Side-chain preferences of a nanobody designed against MJ0125

A tyrosine on a helix of MJ0125, a putative RNase from Methanocaldococcus jannaschii, marks the site where the three binding loops of the starting nanobody meet. Beside it lie several glutamates and a largely nonpolar patch. All structures and binding changes described here are computed predictions, not experimental observations.

Target sequence: MPKRDIKAFLYDILSYMDDIINFTKDMDYEEFINNKAIKYAVIRCLEVIGEAVKKIPKDIREKYPHIPFKELAGMRDKLIHQYFGVDYLTVWETAKYEIPEIKKEFEKIIKDLEEK

Starting nanobody: QLQLVESGGGLVQAGGSLRLSCTASGSAIKMGWFRQGPGKEREFVAYIYNFLGFTYYADSVKGRFTISRDNAKNTLYLQMNSLKSEDTAVYYCAAVGGKSPNEFAVWGKGTRVTVSS

In silico complex, binder last:
């Protein structure tokens, strides 16, 4: 896969991560759980990130073993349960705390590709 | 009340390996390992997030230590390879205590690792 095509997927991923950060900015969990629009928007961003992560080549993913690519790709199925509904606490914790750290690592991938 | 119990410490020769375990009584958003060597301040070793499993390591252990978890067992692991004498320390399991992901508020009692030269 050409590096230019890979960068497009990475920039899409970063854009949705930025949306998540902006959607949860200046908000606590109580405000989040009572805002249906933000809850649905954050879940949609997570789903799209998961689909885009599937497009990242294996040789790139193997260079960054600390990034949870498999878990990112499968997170929709883990967040939405047939019998329990959506795990909104996990959605919130992932969106508010884990995604910003993962975003920094995706920025490093882009930087590495631009230097090569 | 979240409780953390470490195990797996011991005496090991330099260049050897050791695996630490930490059993938690429940889940936490982020768990990690810290260590305190003789006459030193407690220092960060590694952490891992509960859901997606993003990991972060101190530079001094990167490439030699691997943090992992088994969510079904609520157990955190630290695989320590290529051990050096400076890795000698009491290793503490820690978990984030609710309000801030940057504040480890729940601590185990520690497990001692001694690396002999």
């Amino acid at each position: 896969m050409p590096k230019r095509d890979i960068k497009a997927f990475l920039y899409d991923i970063l854009s949705y991560m930025d949306d998540i950060i902006n959607f949860t900015k200046d908000m606590d969990y109580e405000e989040f759980i009572n805002n249906k629009a933000i809850k649905y928007a954050v879940i949609r961003c997570l789903e799209v990130i998961g689909e885009a992560v599937k497009k990242i080549p294996k040789d790139i993913r193997e260079k960054y073993p600390h990034i949870p690519f498999k878990e990112l790709a499968g997170m929709r199925d883990k967040l939405i349960h047939q019998y329990f509904g959506v795990d909104y606490l996990t959605v919130w914790e992932t969106a508010k705390y884990e995604i910003p750290e993962i975003k920094k690592e995706f920025e490093k991938i882009i930087k590495d590709l631009e230097e090569k | 009340q979240l409780q953390l119990v470490e195990s797996g410490g011991g005496l090991v020769q330099a260049g050897g390996s050791l695996r630490l375990s930490c059993t938690a009584s429940g889940s936490a958003i982020k768990m990690g390992w810290f260590r305190q060597g003789p006459g030193k301040e407690r220092e960060f070793v590694a952490y891992i997030y509960n859901f997606l499993g993003f990991t972060y390591y101190a530079d001094s252990v990167k490439g030699r230590f691997t943090i992992s978890r088994d969510n079904a067992k609520n157990t955190l692991y630290l695989q320590m390879n290529s051990l050096k004498s400076e890795d000698t320390a009491v290793y503490y399991c820690a978990a984030v205590g609710g309000k801030s992901p940057n504040e480890f508020a729940v601590w185990g009692k520690g497990t001692r690792v001694t690396v002999s030269s």

Residues are numbered sequentially along each chain, not by an antibody scheme. Substitutions are always in the binder, and the starting design is the current lead until another outranks it.

Trial 1 makes L52H/F54E. Binder Leu52 rests against target Pro68, Glu71, Leu72, Met75, Thr94 and Glu98, while binder Phe54 covers target Pro68, Glu98, Glu101, Ile102 and Glu105. Both hydrogen-bond to Glu98 through their backbones. The variant ranks far lower and cannot be placed reliably on the target. Lost nonpolar packing and an added negative charge among glutamates are both plausible causes.

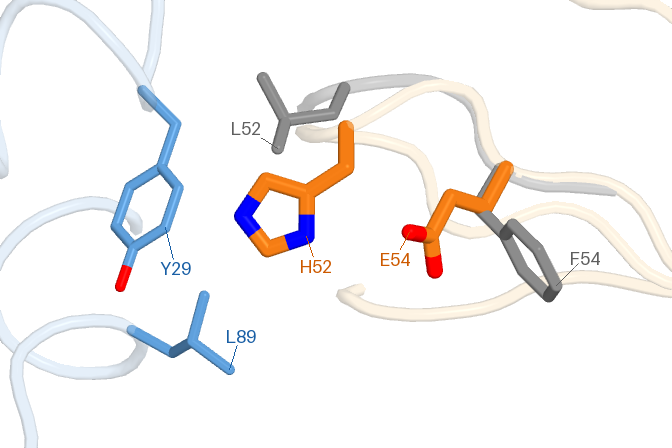
L52H/F54E with target Tyr29 and Leu89, the old binder overlaid on the new pose (old side chains gray, new ones orange, target residues blue). Dashes in these pictures mark polar contacts in a single prediction; the text follows the consensus of the predictions, so the two can differ.

Trial 2, L52Y/F54N, replaces the same pair around target Glu98. It underperforms greatly in silico, again without a dependable binding mode. Neither new residue is charged, so repulsion alone cannot explain both trials. Tyrosine may crowd the leucine's space, and asparagine offers little nonpolar surface.

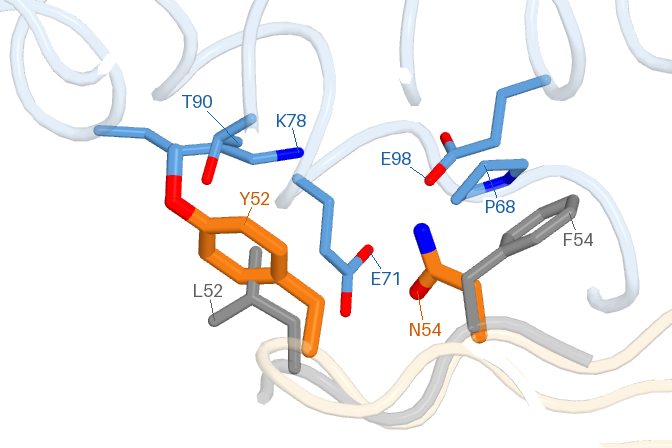
L52Y/F54N with target Pro68, Glu71, Lys78, Thr90 and Glu98, the old binder overlaid on the new pose.

Trial 3 combines K30Y/F54S/K99V. Besides Phe54, it replaces binder Lys30, which forms a salt bridge with target Glu101, and binder Lys99, which grazes target Tyr97. This design ranks far below the current lead, and its placement is uncertain. Loss of the Phe54 ring, shared with the earlier trials, is a suspect but is not isolated.

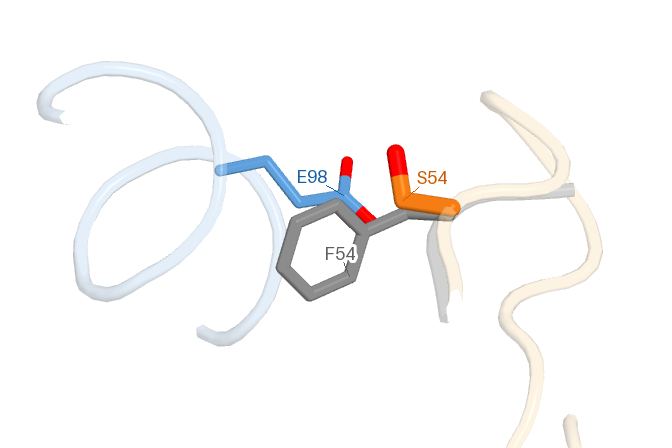
F54S with target Glu98, the old binder overlaid on the new pose.

Trial 4, S100G, alters a serine with no stable target contact. The variant ranks lower. Gly100 only brushes target Tyr97. Binder Lys99 gains packing on target Tyr29 and Leu89, and binder Phe54 on target His66, but binder Ile29 leaves target Tyr97 and binder Phe51 leaves target Met75. These mixed shifts do not clearly explain the result, though glycine may loosen the loop.

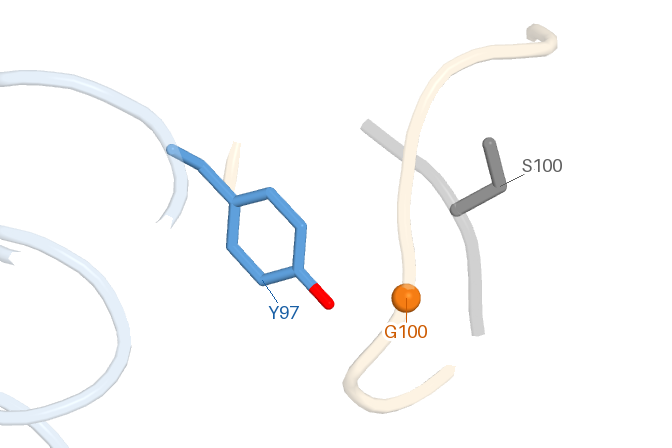
S100G beside target Tyr97.

Trial 5, F51A, removes a ring that lies against target Met75, Lys78, Leu79, Thr90 and Thr94. The design underperforms in silico. Ala51 touches target Glu93 and Thr94 and makes backbone hydrogen bonds to Lys78 and Glu98, while neighbouring contacts rearrange. The new polar bonds apparently do not compensate for uncovering the nonpolar patch.

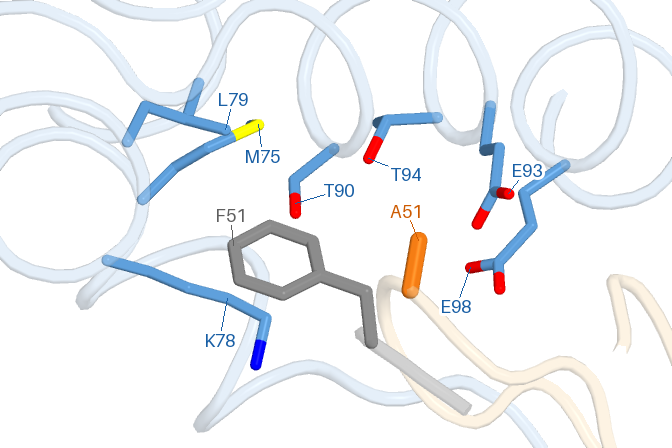
F51A with target Met75, Lys78, Leu79, Thr90, Glu93, Thr94 and Glu98.

Trial 6, P101S, changes a proline that sits against target Tyr97. The variant ranks higher and becomes the current lead. The Ser101 backbone now hydrogen-bonds to Tyr97, and binder Lys99 settles onto target Tyr29 and Leu89, adding a backbone bond to Trp92. Replacing proline frees a backbone amide and relaxes the chain's geometry, which probably lets the loop fit more closely.

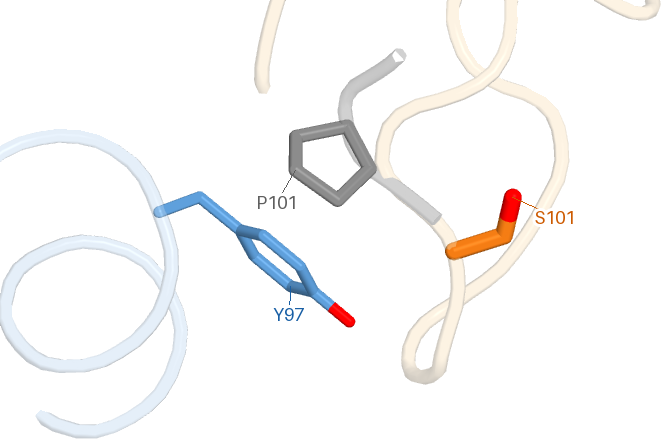
P101S with target Tyr97, the old binder overlaid on the new pose.

Trial 7 makes I29V/F54Y/S101P. Binder Ile29 touches target Glu93 and Tyr97, binder Phe54 lies among the target's glutamates and Ile102, and binder Ser101 bonds to Tyr97. This design probably ranks lower. Val29 reaches only Glu93, Tyr54 adds a hydrogen bond to target Glu105, and the Ser101 bond and recent Lys99 packing disappear. Trial 6 suggests that restoring proline contributes, leaving the tyrosine's own effect unclear.

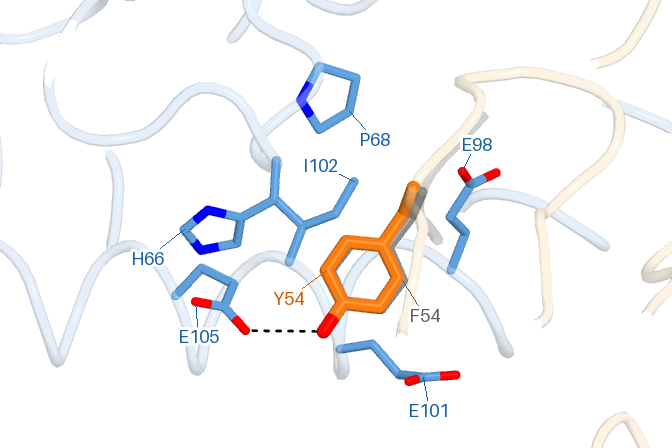
F54Y with target His66, Pro68, Glu98, Glu101, Ile102 and Glu105.

Trial 8 is Y47N/G53Y. Binder Tyr47 both leans on and hydrogen-bonds to target Glu101, and the backbone of binder Gly53 bonds to target Glu98. The pair underperforms in silico by a wide margin. Asn47 has no lasting contact, and Tyr53 merely skims target Glu71 and Glu98. Asparagine is probably too short to reach, and a bulky ring may distort the loop at position 53.

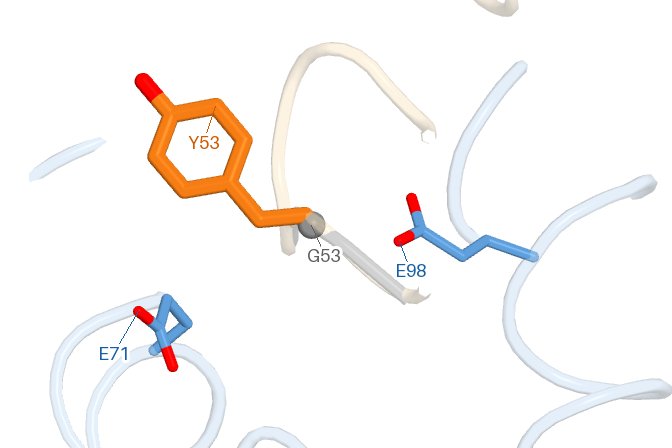
G53Y beside target Glu71 and Glu98.

Trial 9, I29M/F51N/L52H, changes the isoleucine on target Glu93 and Tyr97 and both binder residues that cover target Met75. It ranks far lower. Met29 keeps the isoleucine's partners. Asn51 hydrogen-bonds to target Glu93 and His52 to target Thr94, but neither covers Met75, and binder Gly53 and Phe54 lose their backbone bonds to target Glu98. Polar groups seem to be poor replacements for nonpolar packing here.

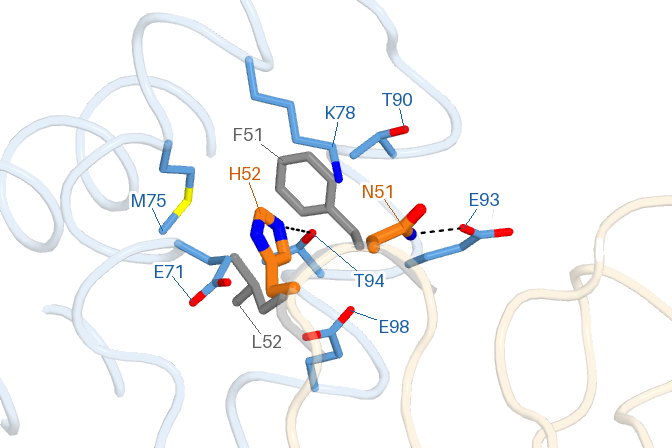
F51N/L52H with target Glu71, Met75, Lys78, Thr90, Glu93, Thr94 and Glu98.

Trial 10 makes I29R/Y47H/K99Y. On the target, the isoleucine touches Glu93 and Tyr97, the tyrosine holds Glu101, and the lysine meets Tyr29, Leu89 and Trp92. The variant greatly underperforms the current lead in silico. The new residues keep those partners, and Arg29 even forms a salt bridge with Glu93, so their own contacts do not explain the drop. Binder Phe54, however, loses its packing and backbone bond with target Glu98, which may matter more.

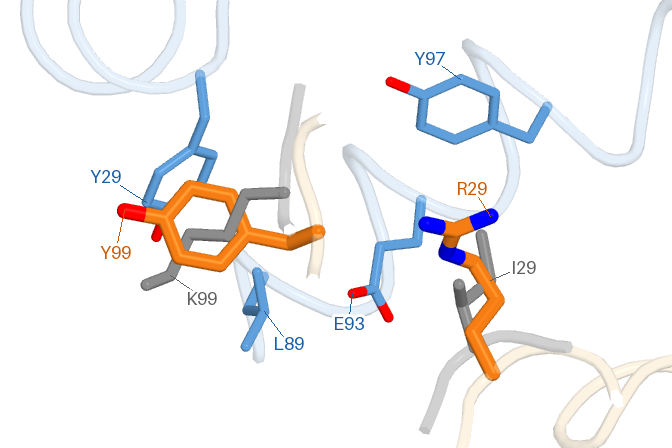
I29R/K99Y with target Tyr29, Leu89, Glu93 and Tyr97.

Trial 11, I29F/F54Y/K99G, replaces the same isoleucine and lysine, along with the phenylalanine over target Glu98, Glu101, Ile102 and Glu105. The design outperforms the current lead in silico, and all three substitutions are carried forward. Phe29 lies against target Glu93 and Tyr97. Tyr54 keeps the old ring's contacts, touches target Pro68 and hydrogen-bonds to Glu105. Gly99 exchanges the lysine's contacts for a backbone bond to Tyr97. A broader surface at 29, the added hydroxyl and a more pliable loop could each help, but their effects are not separated.

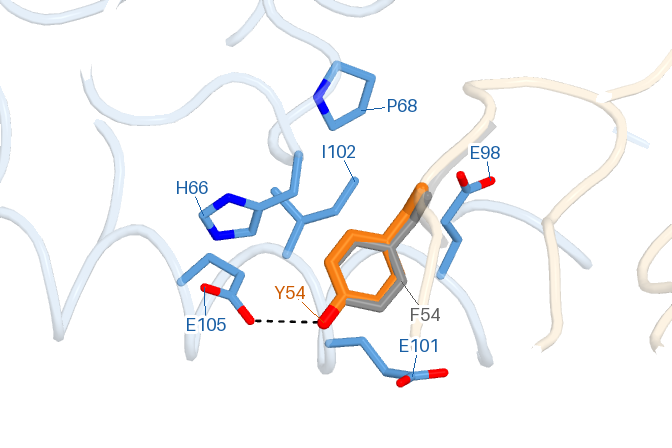
F54Y among target His66, Pro68, Glu98, Glu101, Ile102 and Glu105.

Trial 12 is F51Y/Y54R/S100V. Binder Phe51 occupies the patch around target Leu79, binder Tyr54 bonds to target Glu105, and binder Ser100 now has a backbone bond to target Tyr97. The variant ranks far lower, with no trustworthy model of the complex. Arginine might seem suited to the glutamates, but it may pack less well than tyrosine, and a hydroxyl at 51 may be costly to bury. The valine could also contribute.

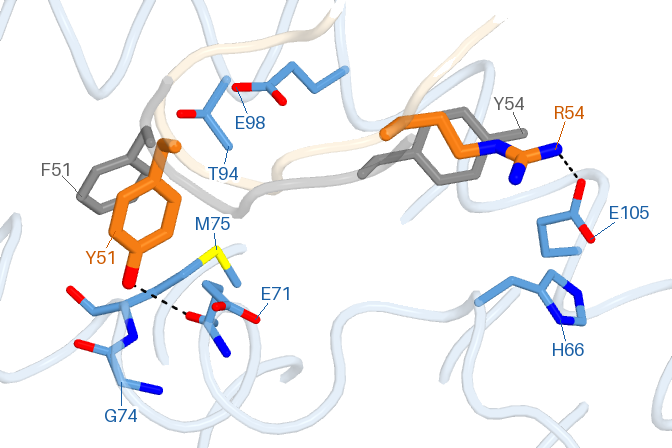
F51Y/Y54R with target His66, Glu71, Gly74, Met75, Thr94, Glu98 and Glu105, the old binder overlaid on the new pose.

Trial 13, S100R, changes only the serine bonded to target Tyr97. It ranks about level with the current lead and is not kept. Arg100 preserves that bond, touches target Tyr29 and forms a salt bridge with Glu30, while binder Leu52 loses its backbone bond to target Glu98. Gain and loss may cancel, and exposed salt bridges often contribute little.

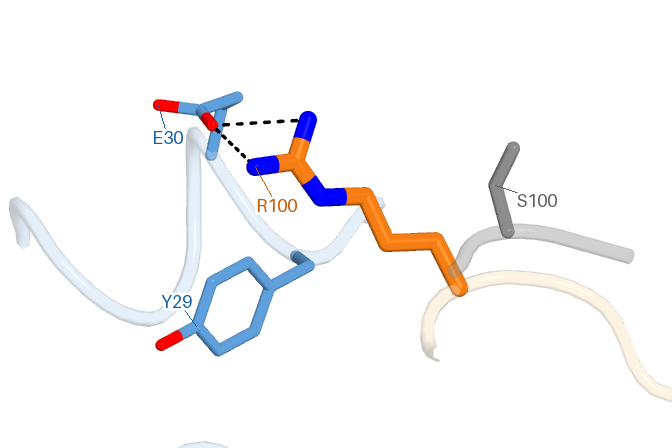
S100R with target Tyr29 and Glu30, the old binder overlaid on the new pose.

Trial 14, N50S/S100D, alters the same serine and an asparagine with no persistent target contact. The design ranks higher and becomes the current lead. Ser50 also stays out of contact. Asp100 keeps the bond to target Tyr97, nestles against Asp28 and Tyr29, and hydrogen-bonds to the Tyr29 backbone. Binder Gly99 gains a backbone bond to target Glu93, and binder Leu52 trades target Leu72 for Lys78. The new bonds may outweigh repulsion from Asp28, although an indirect effect of Ser50 is possible.

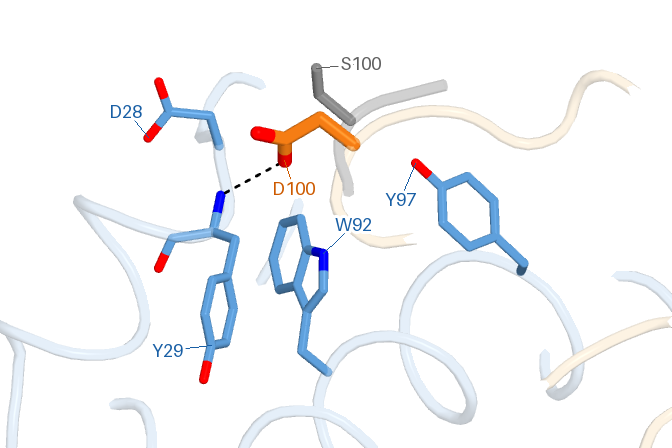
S100D with target Asp28, Tyr29, Trp92 and Tyr97.

Trial 15, F29K/F51D/Y54K, replaces the binder rings that lie on target Tyr97, on the Leu79 patch and among the glutamates, respectively. It underperforms greatly in silico and yields no reliable pose. Even on this acidic surface, lysines may not make up for aromatic packing, and aspartate probably suits the nonpolar patch poorly.

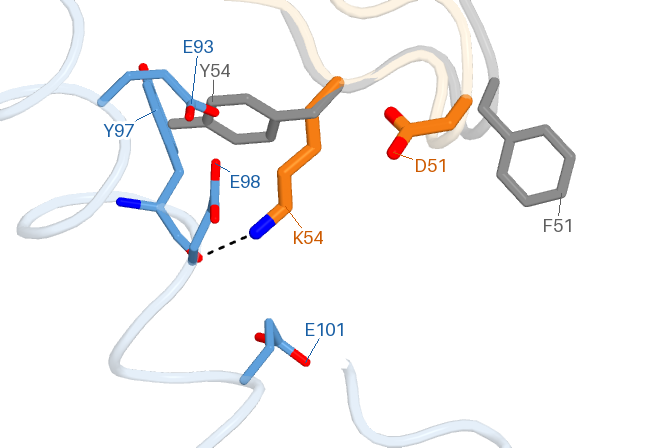
F51D/Y54K with target Glu93, Tyr97, Glu98 and Glu101, the old binder overlaid on the new pose.

The best design overall comes from trial 14. It carries I29F/N50S/F54Y/K99G/S100D/P101S, ranks far higher than the start and has a confidently predicted interface.

Final nanobody: QLQLVESGGGLVQAGGSLRLSCTASGSAFKMGWFRQGPGKEREFVAYIYSFLGYTYYADSVKGRFTISRDNAKNTLYLQMNSLKSEDTAVYYCAAVGGGDSNEFAVWGKGTRVTVSS

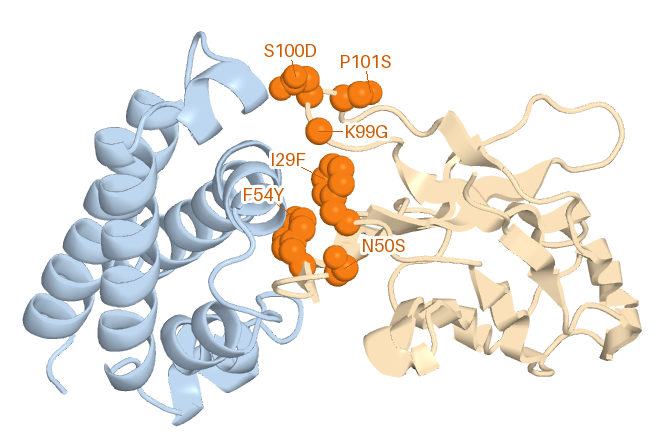
The final complex, with the target pale blue, the binder pale orange and the side chains that differ from the start shown as orange spheres.

The predictions favor a binder with nonpolar and aromatic side chains at the heart of the interface, despite the target's many glutamates. Binder Phe51 and Leu52 cover the patch around target Met75, Leu79 and Thr94, and a ring at 54 lies over target Pro68 and Ile102, where tyrosine can also reach Glu105. The backbone of binder residues 52 to 54, with glycine in the middle, holds target Glu98, while binder Tyr47 and Tyr49 hydrogen-bond to target Glu101.

Around target Tyr97, the predictions favor a large nonpolar residue at binder position 29 and a loop at 99 to 101 whose backbone is free to hydrogen-bond, here Gly99, Asp100 and Ser101. They disfavor alanine at 51, glycine at 100 and proline at 101, each compared through a single substitution. On the less direct evidence of combined substitutions, they also disfavor polar or charged residues at 51 and 52, loss of the ring at 54, bulk at 53 and shorter side chains at 47. An added salt bridge does not by itself ensure better predicted binding.